A nanobody against a bacterial TIGR03643 family protein

The site on this bacterial TIGR03643 family protein posed a problem of mixed chemistry. A helix studded with glutamates also exposed aliphatic side chains, and beside it a short, lysine-bearing loop joined two other helical stretches. A binder had to cover nonpolar surface while leaving the charged and polar groups with partners or water. All structures and binding effects described here were predicted by computation, not measured in a laboratory.

Target sequence: MVEKKNLKEFEISEIIEMALSDHVSFSQIESQYGLSDKQVKQLMRENLKPSSYKNWRTRVRKFGDRRQSYK

Starting nanobody: QVQLVESGGGSVQAGGSLRLSCAASGSISSIKSMAWFRQAPGKGREGVAVISSSTYYADAVKGRFTISQDNAKNTLYLQMNSLKPEDTAMYYCAAAKHPVLRRQWGHPDLYYYWGQGTQVTVSS

This is the structural model for those sequences.
């Protein structure tokens, strides 16, 4: 896994909630926090229960096909 | 990992009170937020109250319910006063590995650990 950035707890919370939003792209998260798609996915896997993570990954793939390259 | 076990549910007449408890065991140092959710038949789970960096309540329960936690942070409580029939639901204890924020604390996807629930029934 890619090593996490040195994030404060409230930044972790903000990133998780941005990632759950259908209107916030991985590019916006990278621009604000410097995290790659892989780092965001790892953060979500660590903090969401497995079924919620799977649902989120499915939702991101469906909504983000035009905004993201092949996942 | 973490296990959450709720207790204290039951039947009560409108205007009555109940106190719910949630015992946490296992790797509880990983828990950063603890919350109560509820689910009435045919409805989705909704957030009731949370202790995190701050404490938040759903509007429907403000002034009637109080969330609290013991010093060891292994037991979460919900004091429910002035109960109404619309409070009838299965109540769940939930825990997150990160602090939750004011605008989104009630979203179930933020919570990693869940109990099995305790039924609260309020009759008129």
């Amino acid at each position: 896994m890619v090593e996490k950035k040195n994030l404060k707890e409230f930044e972790i919370s903000e990133i998780i909630e941005m990632a759950l939003s259908d209107h916030v792209s991985f590019s916006q998260i990278e621009s604000q926090y410097g995290l790659s798609d892989k780092q965001v996915k790892q953060l979500m896997r660590e903090n969401l229960k497995p079924s919620s993570y799977k649902n989120w990954r499915t939702r991101v793939r469906k909504f983000g096909d035009r905004r993201q390259s092949y996942k | 990992q973490v296990q959450l076990v709720e207790s204290g549910g039951g039947s009560v007449q409108a205007g009555g009170s109940l106190r719910l408890s949630c015992a946490a065991s296992g790797s509880i140092s990983s828990i950063k937020s603890m919350a109560w959710f509820r689910q009435a038949p045919g409805k989705g789970r909704e957030g009731v109250a949370v202790i995190s960096s701050s404490t938040y309540y759903a509007d429907a329960v403000k002034g009637r319910f109080t969330i609290s936690q013991d010093n060891a942070k292994n037991t979460l409580y919900l004091q429910m006063n002035s109960l109404k029939p619309e409070d009838t639901a299965m109540y769940y204890c939930a825990a997150a590995k990160h602090p939750v924020l004011r605008r989104q604390w009630g979203h179930p996807d933020l919570y990693y650990y869940w109990g099995q629930g305790t039924q609260v029934t309020v009759s008129s």

Residues are numbered sequentially along each chain, not by an antibody convention. Every swap was made in the nanobody, within CDR3 unless noted. Each variant was built from and compared with the reference, the best design up to that point.

1. Leu101Phe, Leu110Val and Tyr112Leu together made the modelled interaction far weaker. In the starting design, Leu101 lay against the target's Ser13, Glu14 and Glu17, Leu110 against Glu17 and Leu20, and Tyr112 along Asn47, Leu48 and Lys49. The variant could not be placed reliably on the target, and with both sides of the site disturbed, no single swap could be blamed.

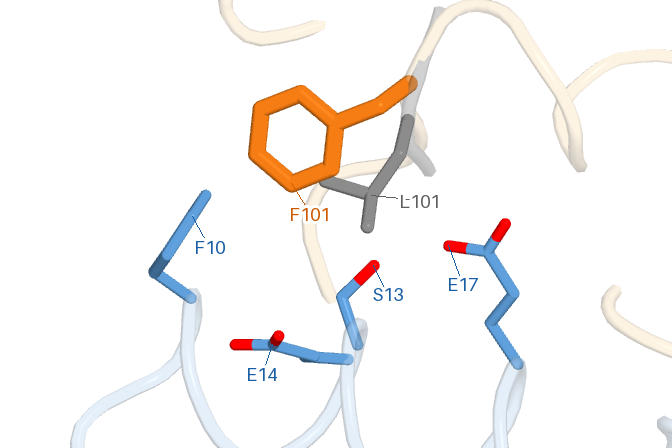
Leu101Phe near Phe10, Ser13, Glu14 and Glu17, with the old side chain gray, the new one orange and target residues blue. Only one of the repeated predictions is pictured each time, with dashes for its possible hydrogen bonds; only those that persist from model to model count as bonds in the text.

2. With His98Phe and Pro99Ala, the modelled interaction got stronger, and this variant became the reference. Phe98 gave up histidine's hydrogen bond to the target's Asn47 and instead rested against Asn47 and Ile16, where a nonpolar ring plausibly fitted well. Ala99 kept the backbone hydrogen bond to Ser13 but lost proline's contact with Glu9. Elsewhere, a hydrogen bond to Glu17 from the binder's Leu101 backbone gave way to one from Gln104 to the Glu17 backbone. Neither swap was tested alone.

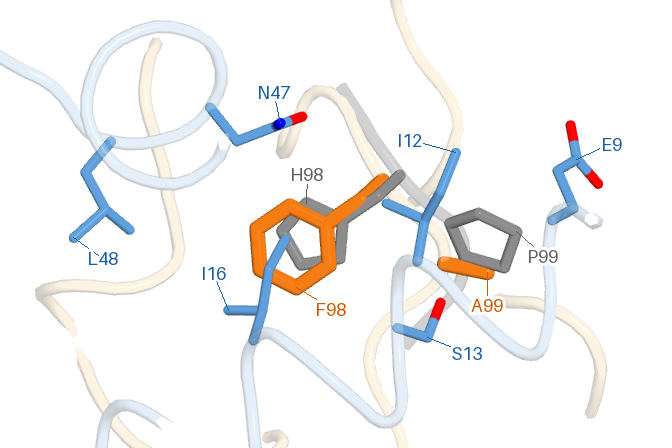
His98Phe and Pro99Ala beside the target's Glu9, Ser13, Ile16 and Asn47.

3. Tyr111Phe with Tyr112Gln weakened the modelled interaction sharply. Tyr111 had only grazed the target's Lys49, whereas Tyr112 had covered Leu48 and Lys49. No dependable pose emerged. Replacing the latter ring with a flexible amide was the likelier cause, since its partner swap removed only a hydroxyl.

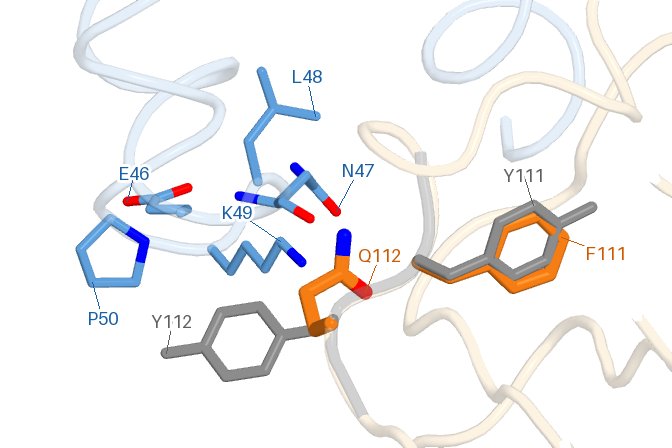
Tyr112Gln and Tyr111Phe laid onto the earlier design's pose, near target residues Glu46 to Pro50.

4. Arg103Ser and Tyr112Trp left the modelled interaction essentially unchanged, and the reference stood. Ser103 formed a hydrogen bond to the target's Glu17, which arginine had merely brushed, and Trp112 spread from Asn47 to Pro50. Possibly offsetting these gains, the binder's Lys97 and Gln104 lost their hydrogen bonds to the backbones of Glu46 and Glu17, respectively.

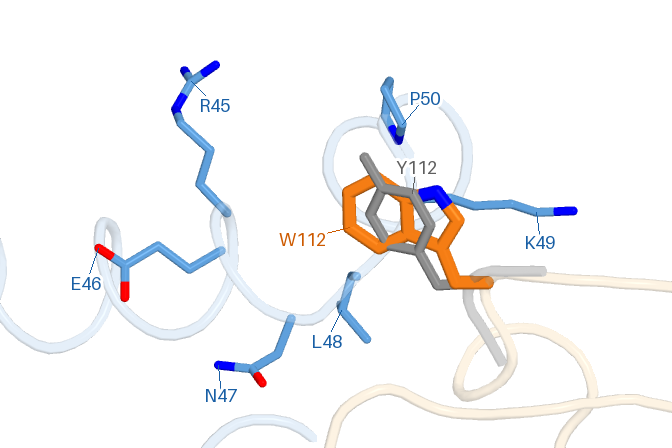
Tyr112Trp beside target residues Arg45 to Pro50.

5. The modelled interaction became much weaker with Leu101Trp and Tyr112Ala. Leu101 had lain against the target's Phe10, Ser13, Glu14 and Glu17, and the variant's position was too uncertain to assign new contacts. An indole may have crowded that helix, while a methyl group could hardly replace tyrosine's cover over Leu48 and Lys49.

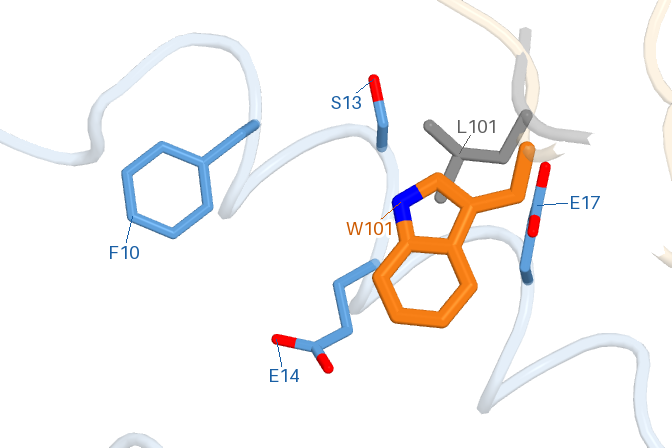
Leu101Trp near the target's Phe10, Ser13, Glu14 and Glu17.

6. Asp109Gln combined with Tyr112Asn also gave a far weaker modelled interaction. Asp109 had hydrogen-bonded to the target's Ser52 through both backbone and side chain, and no trustworthy pose remained. A longer, neutral amide may have matched the serine poorly, but the simultaneous loss of the ring at 112 could have sufficed.

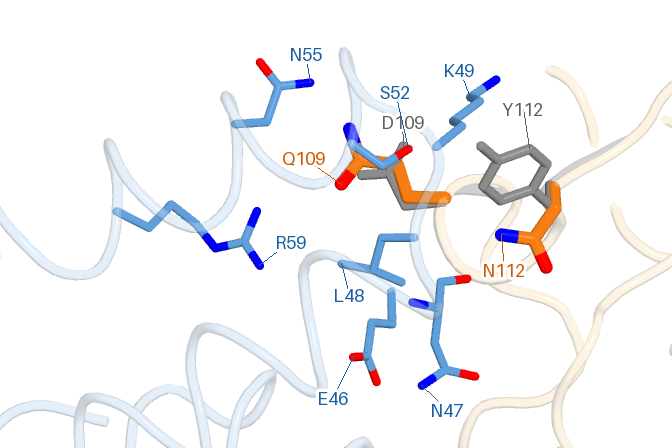
Tyr112Asn and Asp109Gln laid onto the earlier design's pose, near the target's Leu48, Lys49 and Ser52.

7. Ile28Thr in CDR1, Val100Ile and Gln104Leu weakened the modelled interaction. Positions 28 and 100 made no lasting contact with the target before or after. Leu104 stayed against Glu17 and reached Leu20, but could not keep glutamine's hydrogen bond to the Glu17 backbone. That trade may have been unfavorable, although indirect effects of the other swaps could not be excluded.

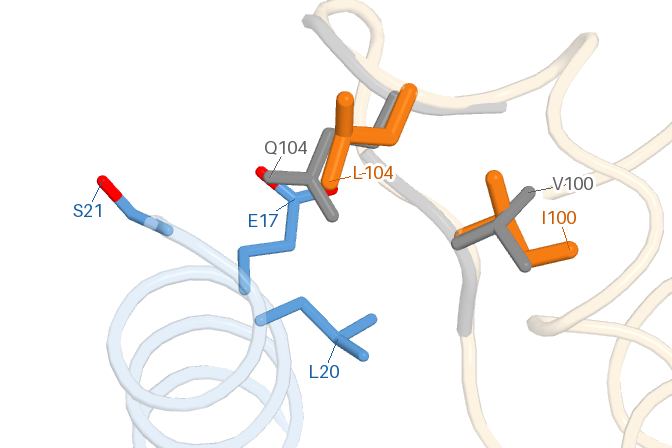
Gln104Leu and Val100Ile with the target's Glu17, Leu20 and Ser21.

8. After Arg103Asn and Tyr111Gln, the modelled interaction was much weaker. The original residues had made only glancing contact with the target's Glu17 and Lys49, respectively, yet the variant had no well-defined pose. Direct contacts did not explain this; a change in the shape of CDR3 was one possibility.

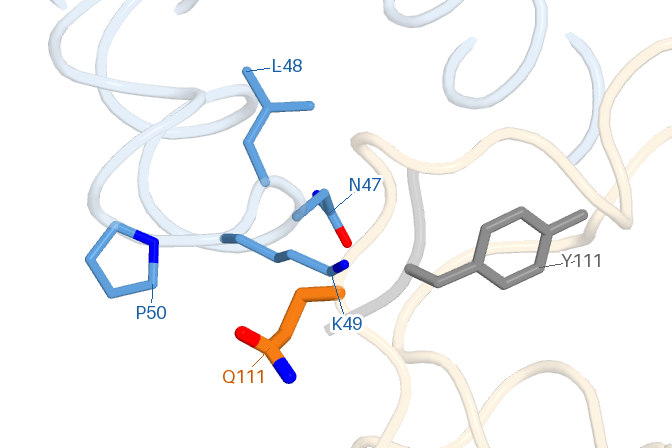
Tyr111Gln near the target's Asn47, Leu48, Lys49 and Pro50.

9. Gln104Met, Trp105Phe and Leu110Val strengthened the modelled interaction and were all carried into a new reference. Met104 lay against the target's Glu17 and Leu20, Phe105 stayed clear of the target as tryptophan had, and Val110 remained marginal. The binder also recovered contacts from position 99 to Glu9 and from Tyr112 to Asn47, along with the Leu101 backbone hydrogen bond to Glu17. Leucine at 104 had touched the same residues in variant 7, so reaching Leu20 was not a sufficient explanation. Methionine's flexibility or the accompanying swaps may have let the loop settle better.

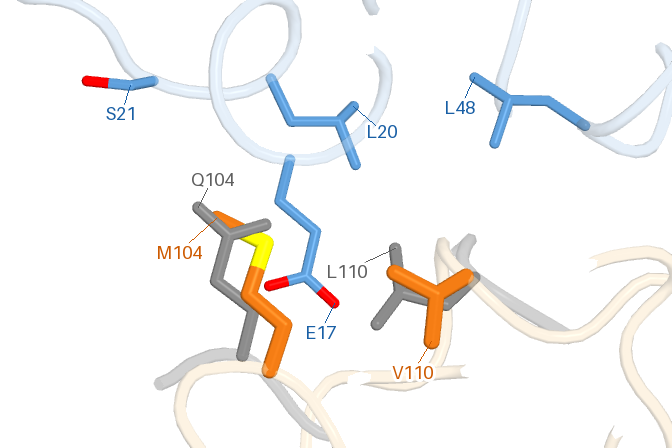
Gln104Met and Leu110Val beside the target's Glu17, Leu20 and Leu48.

10. Met104Leu, Tyr111His and Tyr112Thr left the modelled interaction far weaker, without a credible pose. Methionine's fit against the target's Glu17 and Leu20 was altered along with both tyrosines. The small, branched threonine was a probable liability, being too short to span Asn47, Leu48 and Lys49 as Tyr112 had.

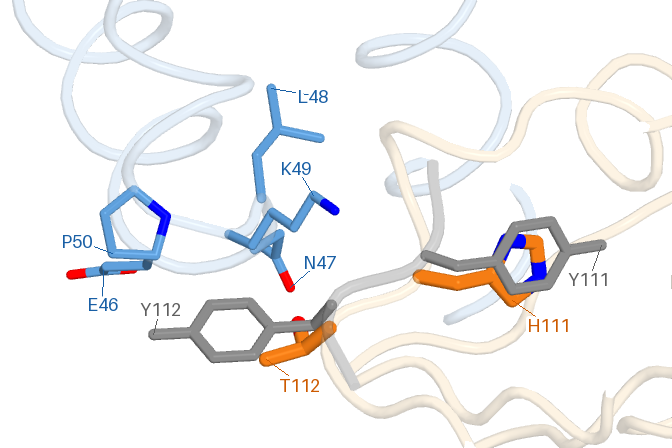
Tyr112Thr and Tyr111His near target residues Glu46 to Pro50.

11. Phe98Leu paired with Leu101Ala greatly weakened the modelled interaction. Phe98 had bridged the target's Ser13, Ile16 and Asn47, while Leu101 covered the adjoining helix surface. The variant's placement was unreliable. Both swaps preserved nonpolar character but reduced volume, suggesting that hydrophobicity alone was not enough.

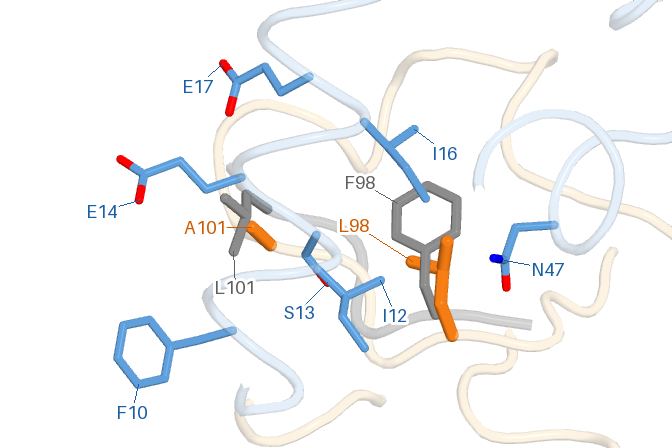
Phe98Leu and Leu101Ala near the target's Ser13, Glu14, Ile16, Glu17 and Asn47.

12. Phe98Trp, Arg103Lys and Tyr111Arg produced a much weaker modelled interaction, again with no settled pose. The larger ring may have fitted poorly between the target's Ile16 and Asn47. Lys103 conserved the charge near Glu17, but Arg111 put a positive charge near Lys49, offering another possible cause.

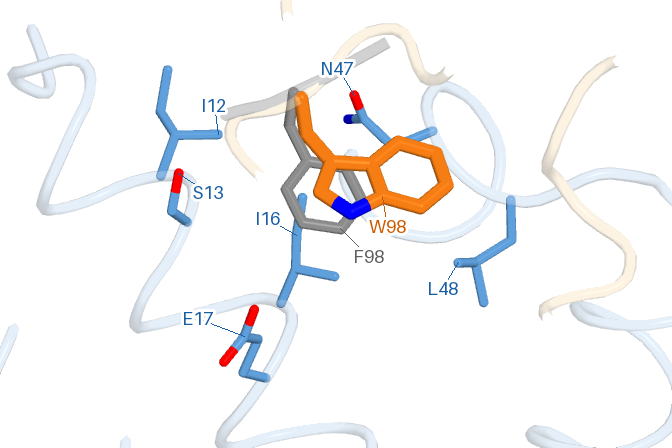
Phe98Trp laid onto the earlier design's pose, near the target's Ser13, Ile16 and Asn47.

13. With Arg103Ser and His107Asn the modelled interaction grew stronger, and both swaps entered the reference. Ser103 again hydrogen-bonded to the target's Glu17, and Asn107 lightly touched Leu20, where histidine had made no steady contact. The binder's Asp109 regained its backbone hydrogen bond to Ser52, though Phe98 lost touch with Ser13, and Leu101 lost Glu14 and its backbone bond to Glu17. A well-placed hydroxyl may have served better than a loosely held charge, but the same serine had brought no net gain in variant 4.

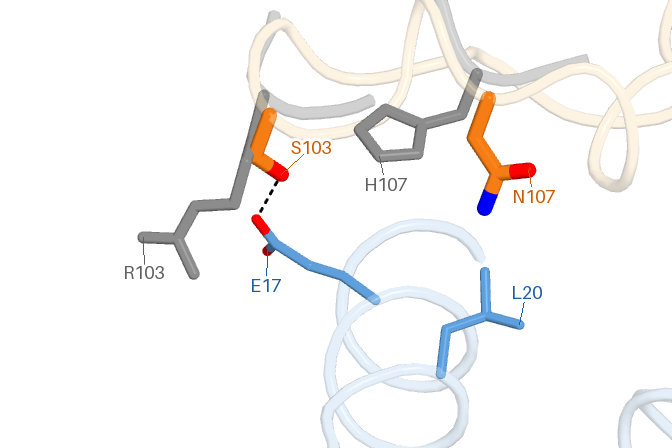
Arg103Ser and His107Asn beside the target's Glu17 and Leu20.

14. Phe98Glu and Leu101Met made the modelled interaction far weaker, and no pose could be trusted. Glutamate replaced a ring resting on the target's Ile16 and Asn47 with a carboxylate, probably costly to bury beside an acidic helix. The effect of methionine at leucine's site on Ser13 and Glu17 could not be separated.

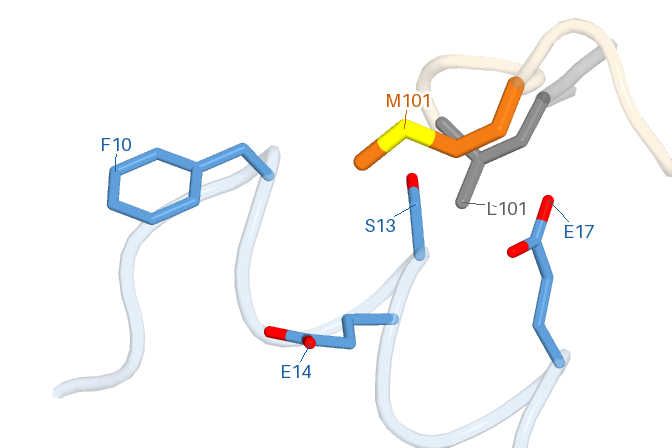
Leu101Met near the target's Phe10, Ser13, Glu14 and Glu17.

15. The modelled interaction got weaker with Leu101Phe and Ser103Lys. Phe101 kept contact with the target's Ser13 but lost Glu17. Lys103 leaned on Glu17 without replacing serine's hydrogen bond or forming a salt bridge, showing that opposite charges need not pair merely because they are close.

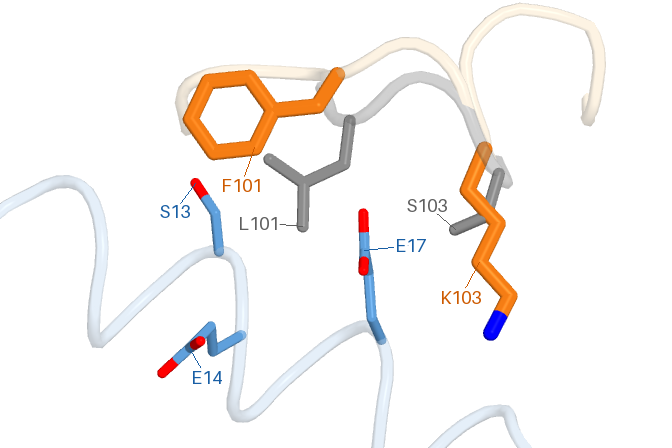
Leu101Phe and Ser103Lys beside the target's Ser13, Glu14 and Glu17.

16. Phe98Trp together with Leu101Phe weakened the modelled interaction severely. Trp98 touched the target's Ser13 and Ile16 but no longer Asn47, while Phe101 lay against Phe10, Ser13 and Glu14 rather than Glu17. The binder's Met104 also picked up Leu20 again. The bulkier rings thus found new neighbors, apparently at the expense of a better fit.

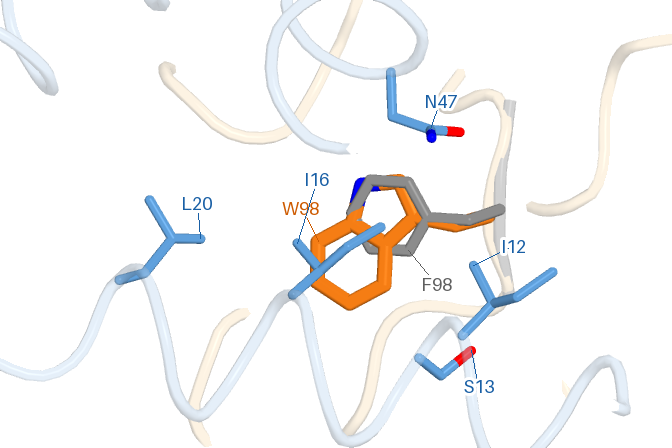
Phe98Trp near the target's Ser13, Ile16, Leu20 and Asn47.

17. Asp109Gly and Tyr112Val gave a much weaker modelled interaction. Gly109 made a backbone-to-backbone hydrogen bond with the target's Lys49 in place of aspartate's hold on Ser52. Val112 reached only Leu48, abandoning Asn47 and Lys49. The binder's Phe98 regained Ser13, but this seemingly did little to offset the losses.

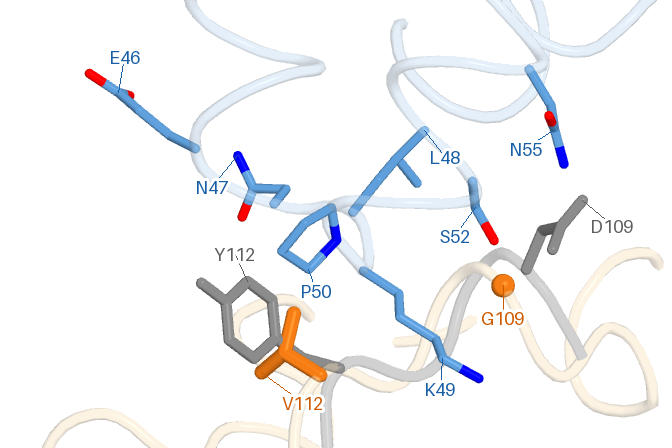
Tyr112Val and Asp109Gly near the target's Asn47, Leu48, Lys49 and Ser52.

The best design overall was variant 13, which carried His98Phe, Pro99Ala, Arg103Ser, Gln104Met, Trp105Phe, His107Asn and Leu110Val. Its modelled interaction was far stronger than that of the starting nanobody, and its interface was predicted with confidence.

Final nanobody: QVQLVESGGGSVQAGGSLRLSCAASGSISSIKSMAWFRQAPGKGREGVAVISSSTYYADAVKGRFTISQDNAKNTLYLQMNSLKPEDTAMYYCAAAKFAVLRSMFGNPDVYYYWGQGTQVTVSS

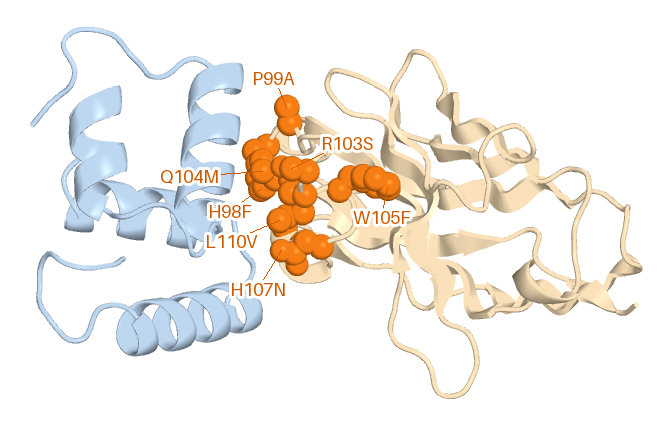
The final complex, with the target pale blue, the binder pale orange and side chains that differ from the start shown as orange spheres.

The predictions favored a binder that fitted moderately sized nonpolar side chains to the target's acidic helix: Phe98 between Ile16 and Asn47, Leu101 across Ser13 and Glu17, and Met104 against Glu17. They also favored a broad aromatic ring at 112 over Asn47, Leu48 and Lys49, with tyrosine retained and tryptophan apparently tolerated. Polar contacts completed the interface: the salt bridge from Lys32 in CDR1 to Glu9, which was never varied, and hydrogen bonds from the Ala99 backbone to Ser13, Ser103 to Glu17 and Asp109 to Ser52.

The predictions disfavored nonaromatic residues at 112, larger, smaller or charged replacements for Phe98, and departures from Leu101, Asp109 or Tyr111. Leucine at 104 and lysine at 103 also appeared only in variants modelled as weaker. Because swaps always came in combination, these preferences remained inferences, but together they favored close fit and well-placed hydrogen bonds over added bulk or charge.